# Side-chain replacements in a minibinder against an EfeO-type cupredoxin-like protein

The target is an EfeO-type cupredoxin-like domain-containing protein from candidate division Zixibacteria.

Target sequence: MGANHPKEEEGIIMEPTTPKKTVAVVTDGESFTVAPGQVTMYAGDTVEFHNLTGQEMTIIFPEINIFGKNMVATAPDETVSLTIPEGFTKYGSYPYAVYFQSRRVFAHASMPIIIIYPRRD

Starting binder: MYTRSEKVIIHIAFIFLVLVRAGEASPERMQKRADEVEDMSDKELDKELKKVMKYVKKNGIKMKFN

All structures here are computed, so every effect on binding is a prediction rather than a measurement.

## 1. Phe16Leu and Phe65Leu

With Phe16Leu and Phe65Leu, the mutant is expected to be a far stronger binder than the starting design and becomes the template for further replacements. Phe16, in the binder's first helix, has no lasting partner, whereas Leu16 nestles among target Ile60, Pro62, Ala97 and Met111. In the binder's tail, position 65 lets go of target Met71.

The binder also resettles, with its Ser5 and Ile9 engaging target Gln101 in place of its Tyr2 and Glu6. Leucine plausibly fits the hydrophobic patch better than a rigid ring, although neither replacement can be credited alone.

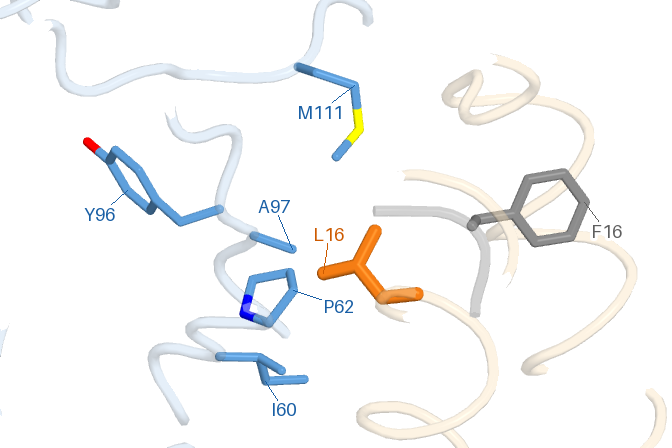
Phe16Leu, with the old side chain gray, the new one orange, and target Ile60, Pro62, Tyr96, Ala97 and Met111 blue. The close-ups each come from a single predicted structure, whose polar contacts are dashed; the text follows the consensus of the predictions, so the two can differ.

## 2. Ile15Ala and Pro27Met

Combining Ile15Ala with Pro27Met is predicted to impair binding severely. Binder position 27, at the start of the second helix, trades target Ala109 for Met111, while position 15 stays off the target. The binder slides, and its Ser5 and Ile9 lose target Gln101. Ile15 may support the binder's own fold, but this pair cannot assign blame.

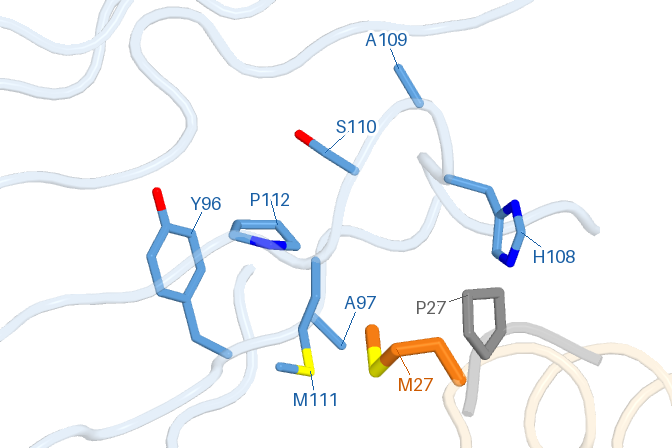
Pro27Met beside target residues including Ala109, Ser110 and Met111.

## 3. His11Thr and Phe14Asn

The mutant carrying His11Thr and Phe14Asn roughly matches the template in silico and is not kept. Neither first-helix position holds onto the target before or after, which probably explains the indifference. An added contact between binder Met63 and target Asn70 brings no evident benefit.

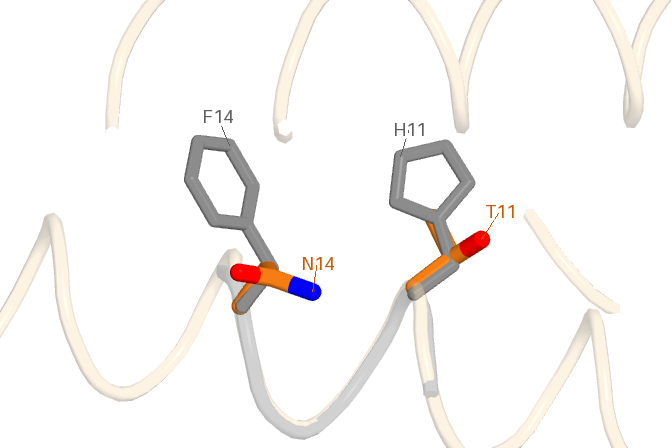
His11Thr and Phe14Asn, with no target residue near enough to draw.

## 4. Lys64Gln

Lys64Gln is expected to give a weaker binder. Either side chain at this tail position rests against target Ile64, and the binder's backbone keeps its hydrogen bond to target Asn70. The difference lies elsewhere: the binder moves, its Ser5 and Ile9 leave target Gln101, and its Tyr2 engages target Thr58 and Met71. The local contacts do not explain why removing this charge should move it.

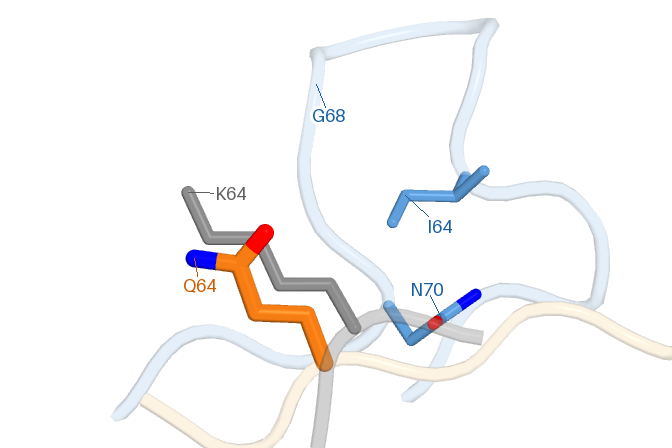
Lys64Gln with target Ile64, Gly68 and Asn70.

## 5. Ile10Val

Ile10Val leaves predicted binding essentially unchanged, so the template stands. Both residues reach target Met71 from the first helix, and valine apparently retains enough branched hydrocarbon for the job. Binder Arg21 gains a salt bridge to target Glu63, and binder Leu65 meets target Met71, without a net advantage.

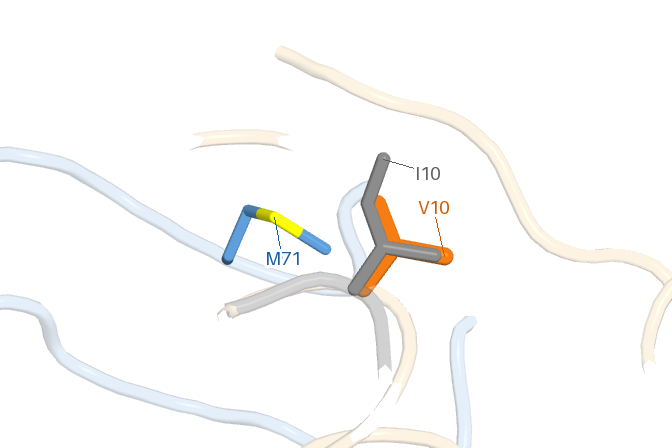
Ile10Val next to target Met71.

## 6. Val20Leu

The Val20Leu mutant performs about as well as the template in silico and is set aside. Valine, late in the first helix, touches target Pro95, and the longer leucine reaches Pro62 too. The binder's tail also gains contacts with target Asn70 and Met71. There seems to be room for more hydrocarbon at position 20, but little reward for it.

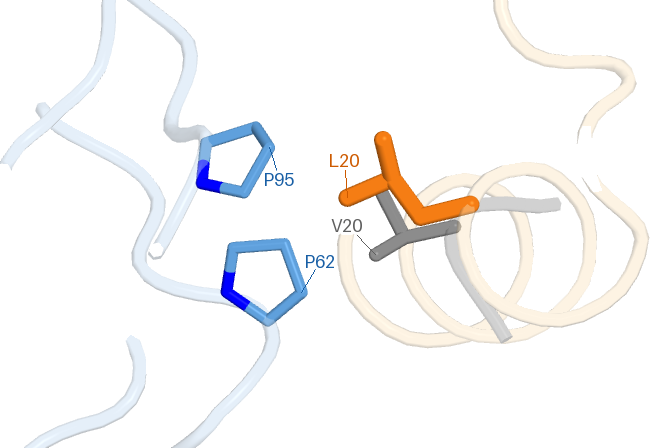
Val20Leu with target Pro62 and Pro95.

## 7. Gln31Asp and Glu38Arg

Together, Gln31Asp and Glu38Arg are predicted to impair binding greatly. In the template's second helix, Gln31 hydrogen-bonds to the backbone of target Arg104 and Phe106, while Glu38 bonds to target Tyr99 and Gln101 and lies against Arg104.

The mutant docks differently, its Asp31 only grazing target Ser110 and its Arg38 resting on target Val105. Aspartate is shorter than glutamine and lacks its amide donor, and arginine brings positive charge toward target Arg104, so either could be responsible.

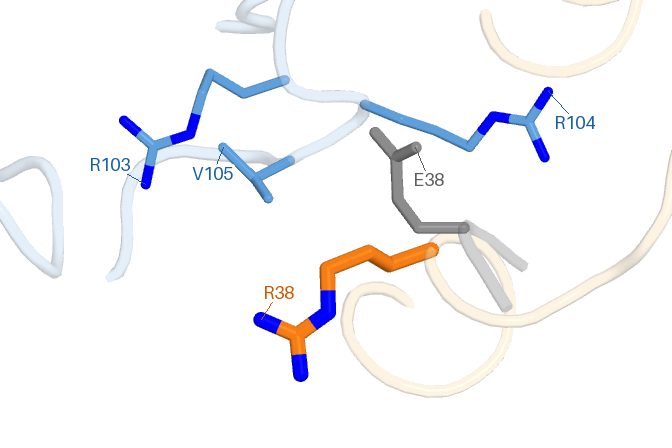
Glu38Arg, with the old binder laid onto the new pose, near target Arg103, Arg104 and Val105.

## 8. Ile12Lys

Ile12Lys underperforms dramatically in silico. Binder Ile12 projects from the first helix against the rings of target Tyr99 and Phe106. With lysine there, the binder cannot be placed reliably, so there are no new contacts to interpret. The likely trouble is the cost of burying a charged amine on a nonpolar surface.

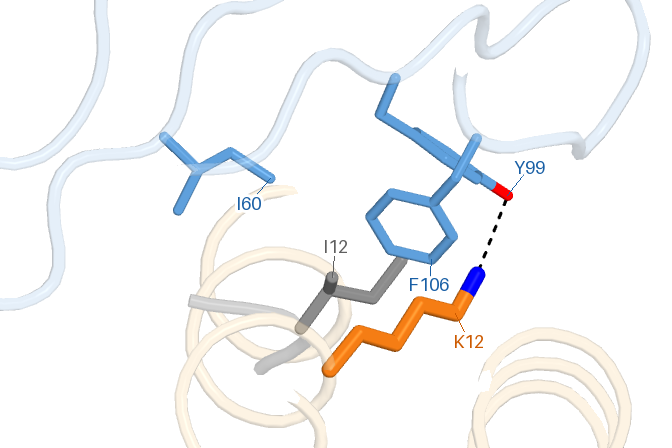
Ile12Lys with target Ile60, Tyr99 and Phe106.

## 9. Leu16Gln and Leu17Thr

The mutant with Leu16Gln and Leu17Thr is expected to be a weaker binder. Binder Gln16 keeps target Pro62 but gives up Ile60, Ala97 and Met111, whereas binder Thr17 still meets Pro62 as leucine does. The lost hydrophobic coverage points toward position 16, though both replacements make the helix more polar.

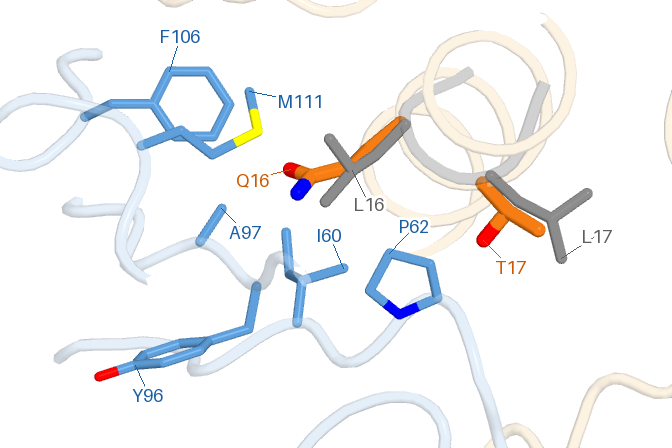
Leu16Gln and Leu17Thr facing target residues including Ile60, Pro62, Ala97 and Met111.

## 10. Ile12Glu and Pro27Thr

Pairing Ile12Glu with Pro27Thr is predicted to impair binding sharply. Binder Glu12 retains target Phe106 but loses Tyr99, and binder Thr27 hydrogen-bonds to the backbone of target Ala109, a residue that proline simply leans on. Binder Glu38 gains a salt bridge to target Arg104, but binder Ser5, Ala34 and Asp35 lose contacts. Given Ile12Lys, a charge beside the aromatic rings is the likelier culprit, although threonine is not cleared.

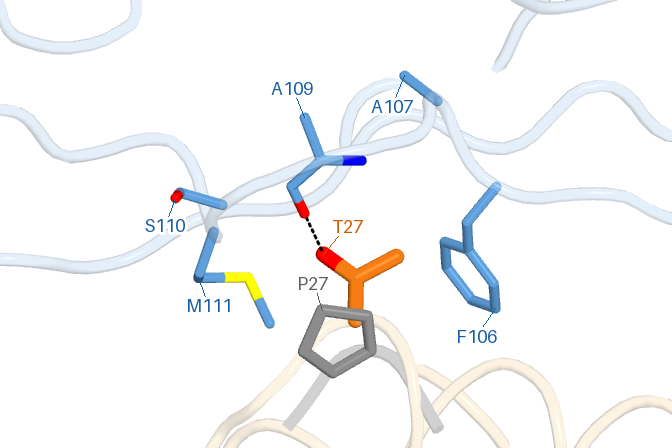
Pro27Thr with target Phe106, Ala107, Ala109, Ser110 and Met111.

## 11. Leu16Gln

On its own, Leu16Gln underperforms the template in silico. The glutamine stays on target Pro62 and finds a hydrogen bond to the backbone of target Tyr96, but again abandons Ile60, Ala97 and Met111. That bond apparently cannot repay the lost nonpolar burial. This replacement could account for the ninth mutant's result without any help from Leu17Thr.

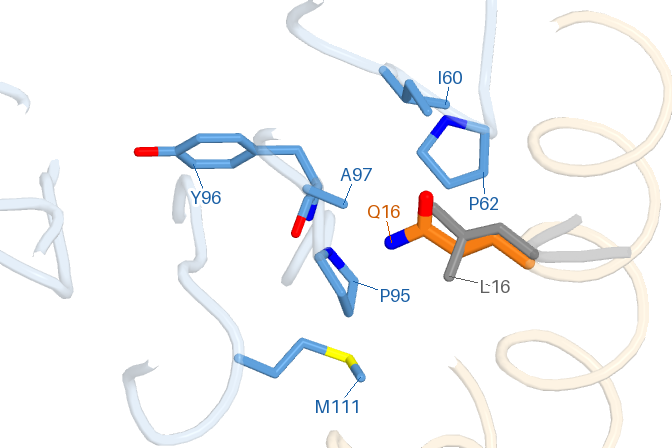
Leu16Gln amid target residues including Ile60, Pro62, Tyr96, Ala97 and Met111.

## 12. Gln31His and Glu38Tyr

Gln31His with Glu38Tyr is expected to yield a much weaker binder. The complex is too uncertain for the new contacts to be trusted. Presumably the rings cannot reproduce the hydrogen bonds from binder Gln31 to the target backbone, or from binder Glu38 to target Tyr99 and Gln101. As in the seventh mutant, the two positions change together, leaving their separate importance unknown.

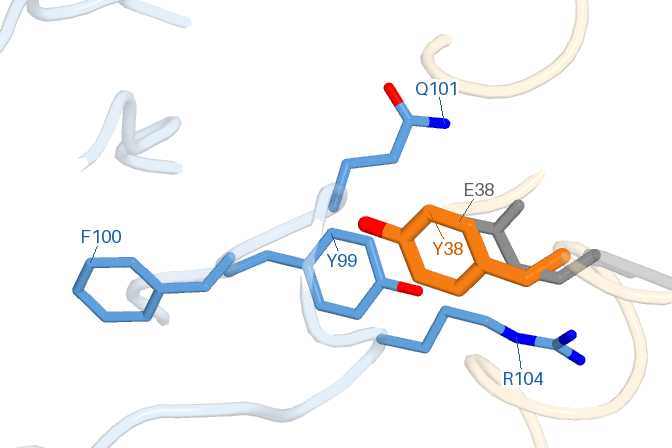
Glu38Tyr, with the mutant laid onto the template's pose, near target Tyr99, Phe100, Gln101 and Arg104.

## 13. Pro27Met

Pro27Met alone is predicted to improve binding, and this mutant becomes the template. Where proline reaches only target Ala109, methionine spreads across Phe106, Ala109, Ser110 and Met111, probably because its long, flexible side chain can follow that surface. Binder Gln31 also settles against target Phe106, and binder Arg21 forms a salt bridge with target Glu63.

The second mutant differs from this one only by Ile15Ala, which implicates that replacement in its poor showing, even though position 15 is off the interface.

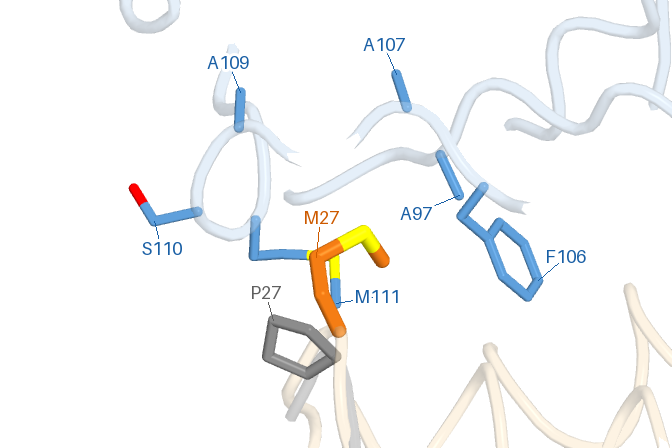
Pro27Met against target residues including Phe106, Ala109, Ser110 and Met111.

## 14. Ala22Ser

Ala22Ser makes no appreciable difference to predicted binding and is not carried forward. At the end of the binder's first helix, neither alanine nor serine engages the target, so the added hydroxyl presumably has little to act on.

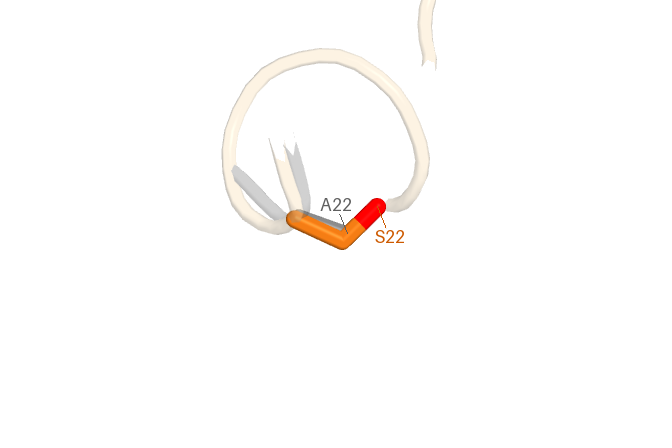
Ala22Ser, with no target residue within drawing distance.

## 15. Val8Met and Ile9Ala

The mutant bearing Val8Met and Ile9Ala underperforms by a wide margin in silico. In the first helix, Met8 lies against target Gln101, which valine only brushes. Ala9, however, keeps just target Met71, whereas isoleucine also covers Tyr99 and Gln101. Binder Glu38 loses its hydrogen bond to target Gln101 as well. Lost bulk at position 9 is a reasonable explanation, but Met8 may contribute.

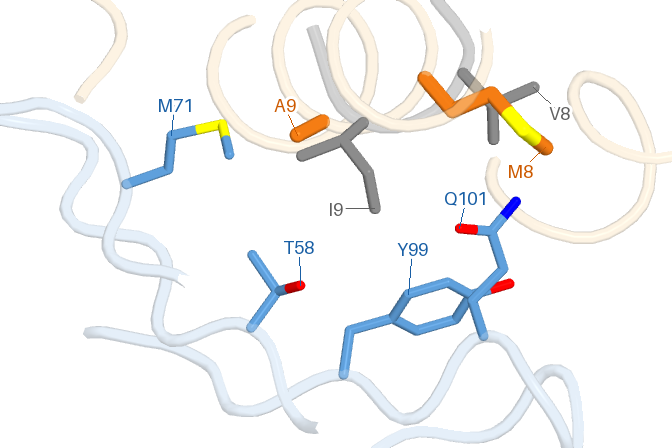
Val8Met and Ile9Ala with target Thr58, Met71, Tyr99 and Gln101.

## 16. Phe14Asn

Phe14Asn by itself is predicted to impair binding heavily. Binder Phe14 has no persistent partner on the target, but Asn14 meets target Ile60 as the binder shifts. Binder Ser5 and Ile9 lose target Gln101 to binder Tyr2 and Glu6, recalling the starting arrangement.

The same replacement is tolerated in the third mutant, which has Thr11 and Pro27. Its effect therefore seems to depend on the surrounding sequence, for reasons the contacts do not reveal.

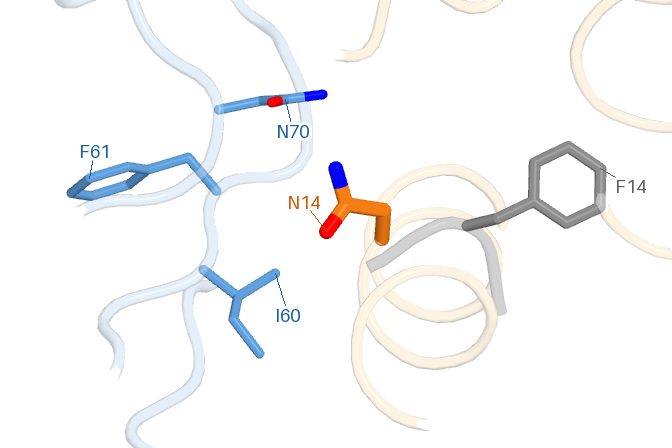
Phe14Asn near target Ile60, Phe61 and Asn70.

## 17. Phe14Asn and Ser26Thr

With Phe14Asn and Ser26Thr, the mutant is expected to be a far weaker binder than the template. Binder Asn14 now hydrogen-bonds to the backbone of target Phe61 and Asn70, while Thr26, in the loop between the helices, loses serine's glancing contact with target Met111. The binder again shifts, separating its Ser5 and Ile9 from target Gln101. The new bonds apparently accompany a less favorable arrangement, and threonine offers no rescue.

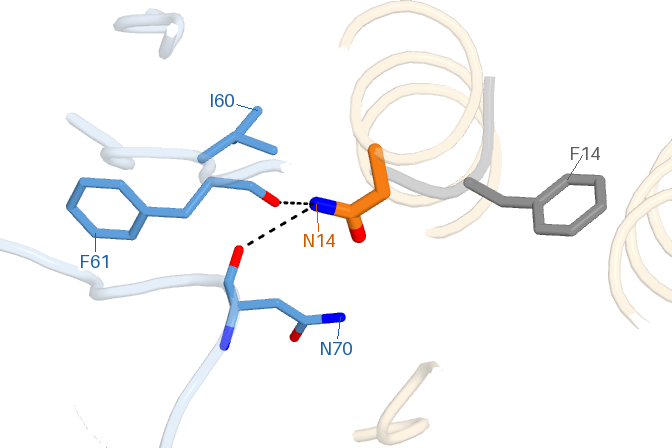
Phe14Asn in this double mutant, with target Ile60, Phe61 and Asn70.

## 18. Arg21Lys and Ala25Pro

The combination of Arg21Lys and Ala25Pro underperforms in silico. Binder Lys21 keeps the positive charge but loses the salt bridge to target Glu63, perhaps for lack of arginine's reach. In the binder's loop, Pro25 skims target Met111 much as alanine does, though it could strain the backbone. Either change may account for the decline.

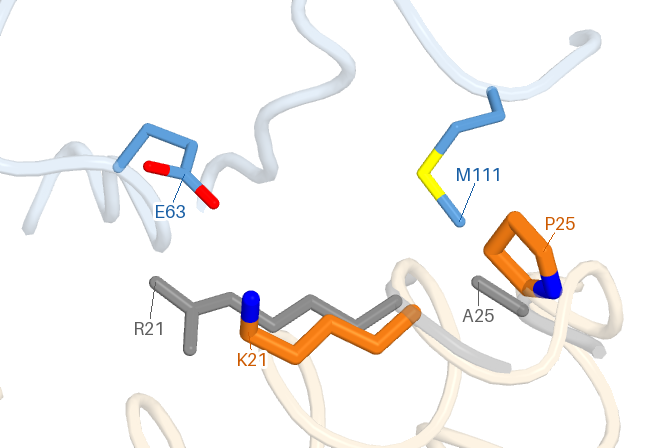
Arg21Lys and Ala25Pro with target Glu63 and Met111.

## What the predictions favor

The best design overall is the thirteenth mutant, which carries Phe16Leu, Pro27Met and Phe65Leu. Its interface is modeled with confidence, and it is expected to be a far stronger binder than the starting design.

Final binder: MYTRSEKVIIHIAFILLVLVRAGEASMERMQKRADEVEDMSDKELDKELKKVMKYVKKNGIKMKLN

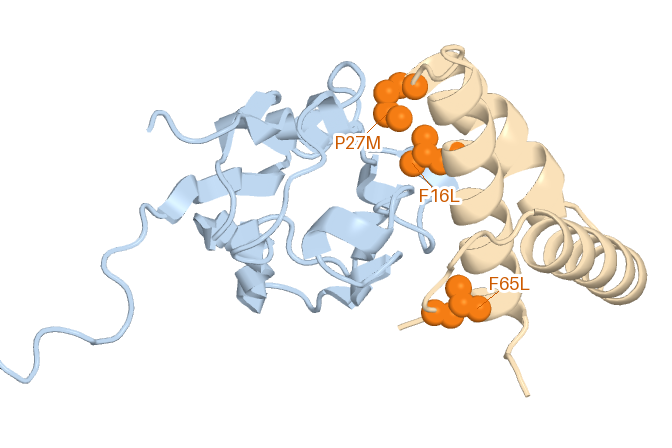
The final complex, with the target pale blue, the binder pale orange, and the side chains from Phe16Leu, Pro27Met and Phe65Leu as orange spheres.

The predictions favor an aliphatic face on the binder's first helix: Ile9 against target Met71, Tyr99 and Gln101, Ile12 against target Tyr99 and Phe106, and Leu16 against target Ile60, Pro62, Tyr96 and Met111. On the second helix, they favor a long, flexible Met27 across target Phe106 and Ala109 to Met111. Single replacements support the choices at positions 12, 16 and 27 most directly.

Around this core, the preferred design keeps an amide at position 31 for the target backbone, a carboxylate at 38 for target Tyr99 and Gln101, arginine at 21 for target Glu63, and lysine at 64 beside target Asn70. Conservative changes at binder positions 10, 20 and 22 appear neutral.

The models argue against charge at binder position 12, a polar residue at 16 and, less certainly, a small one at 9, as well as against changing 31 and 38 together. They also favor keeping binder Phe14 and Ile15, although neither grips the target. Extra hydrogen bonds are no guarantee of progress, and every mutant that separates both binder Ser5 and Ile9 from target Gln101 is predicted to bind more weakly.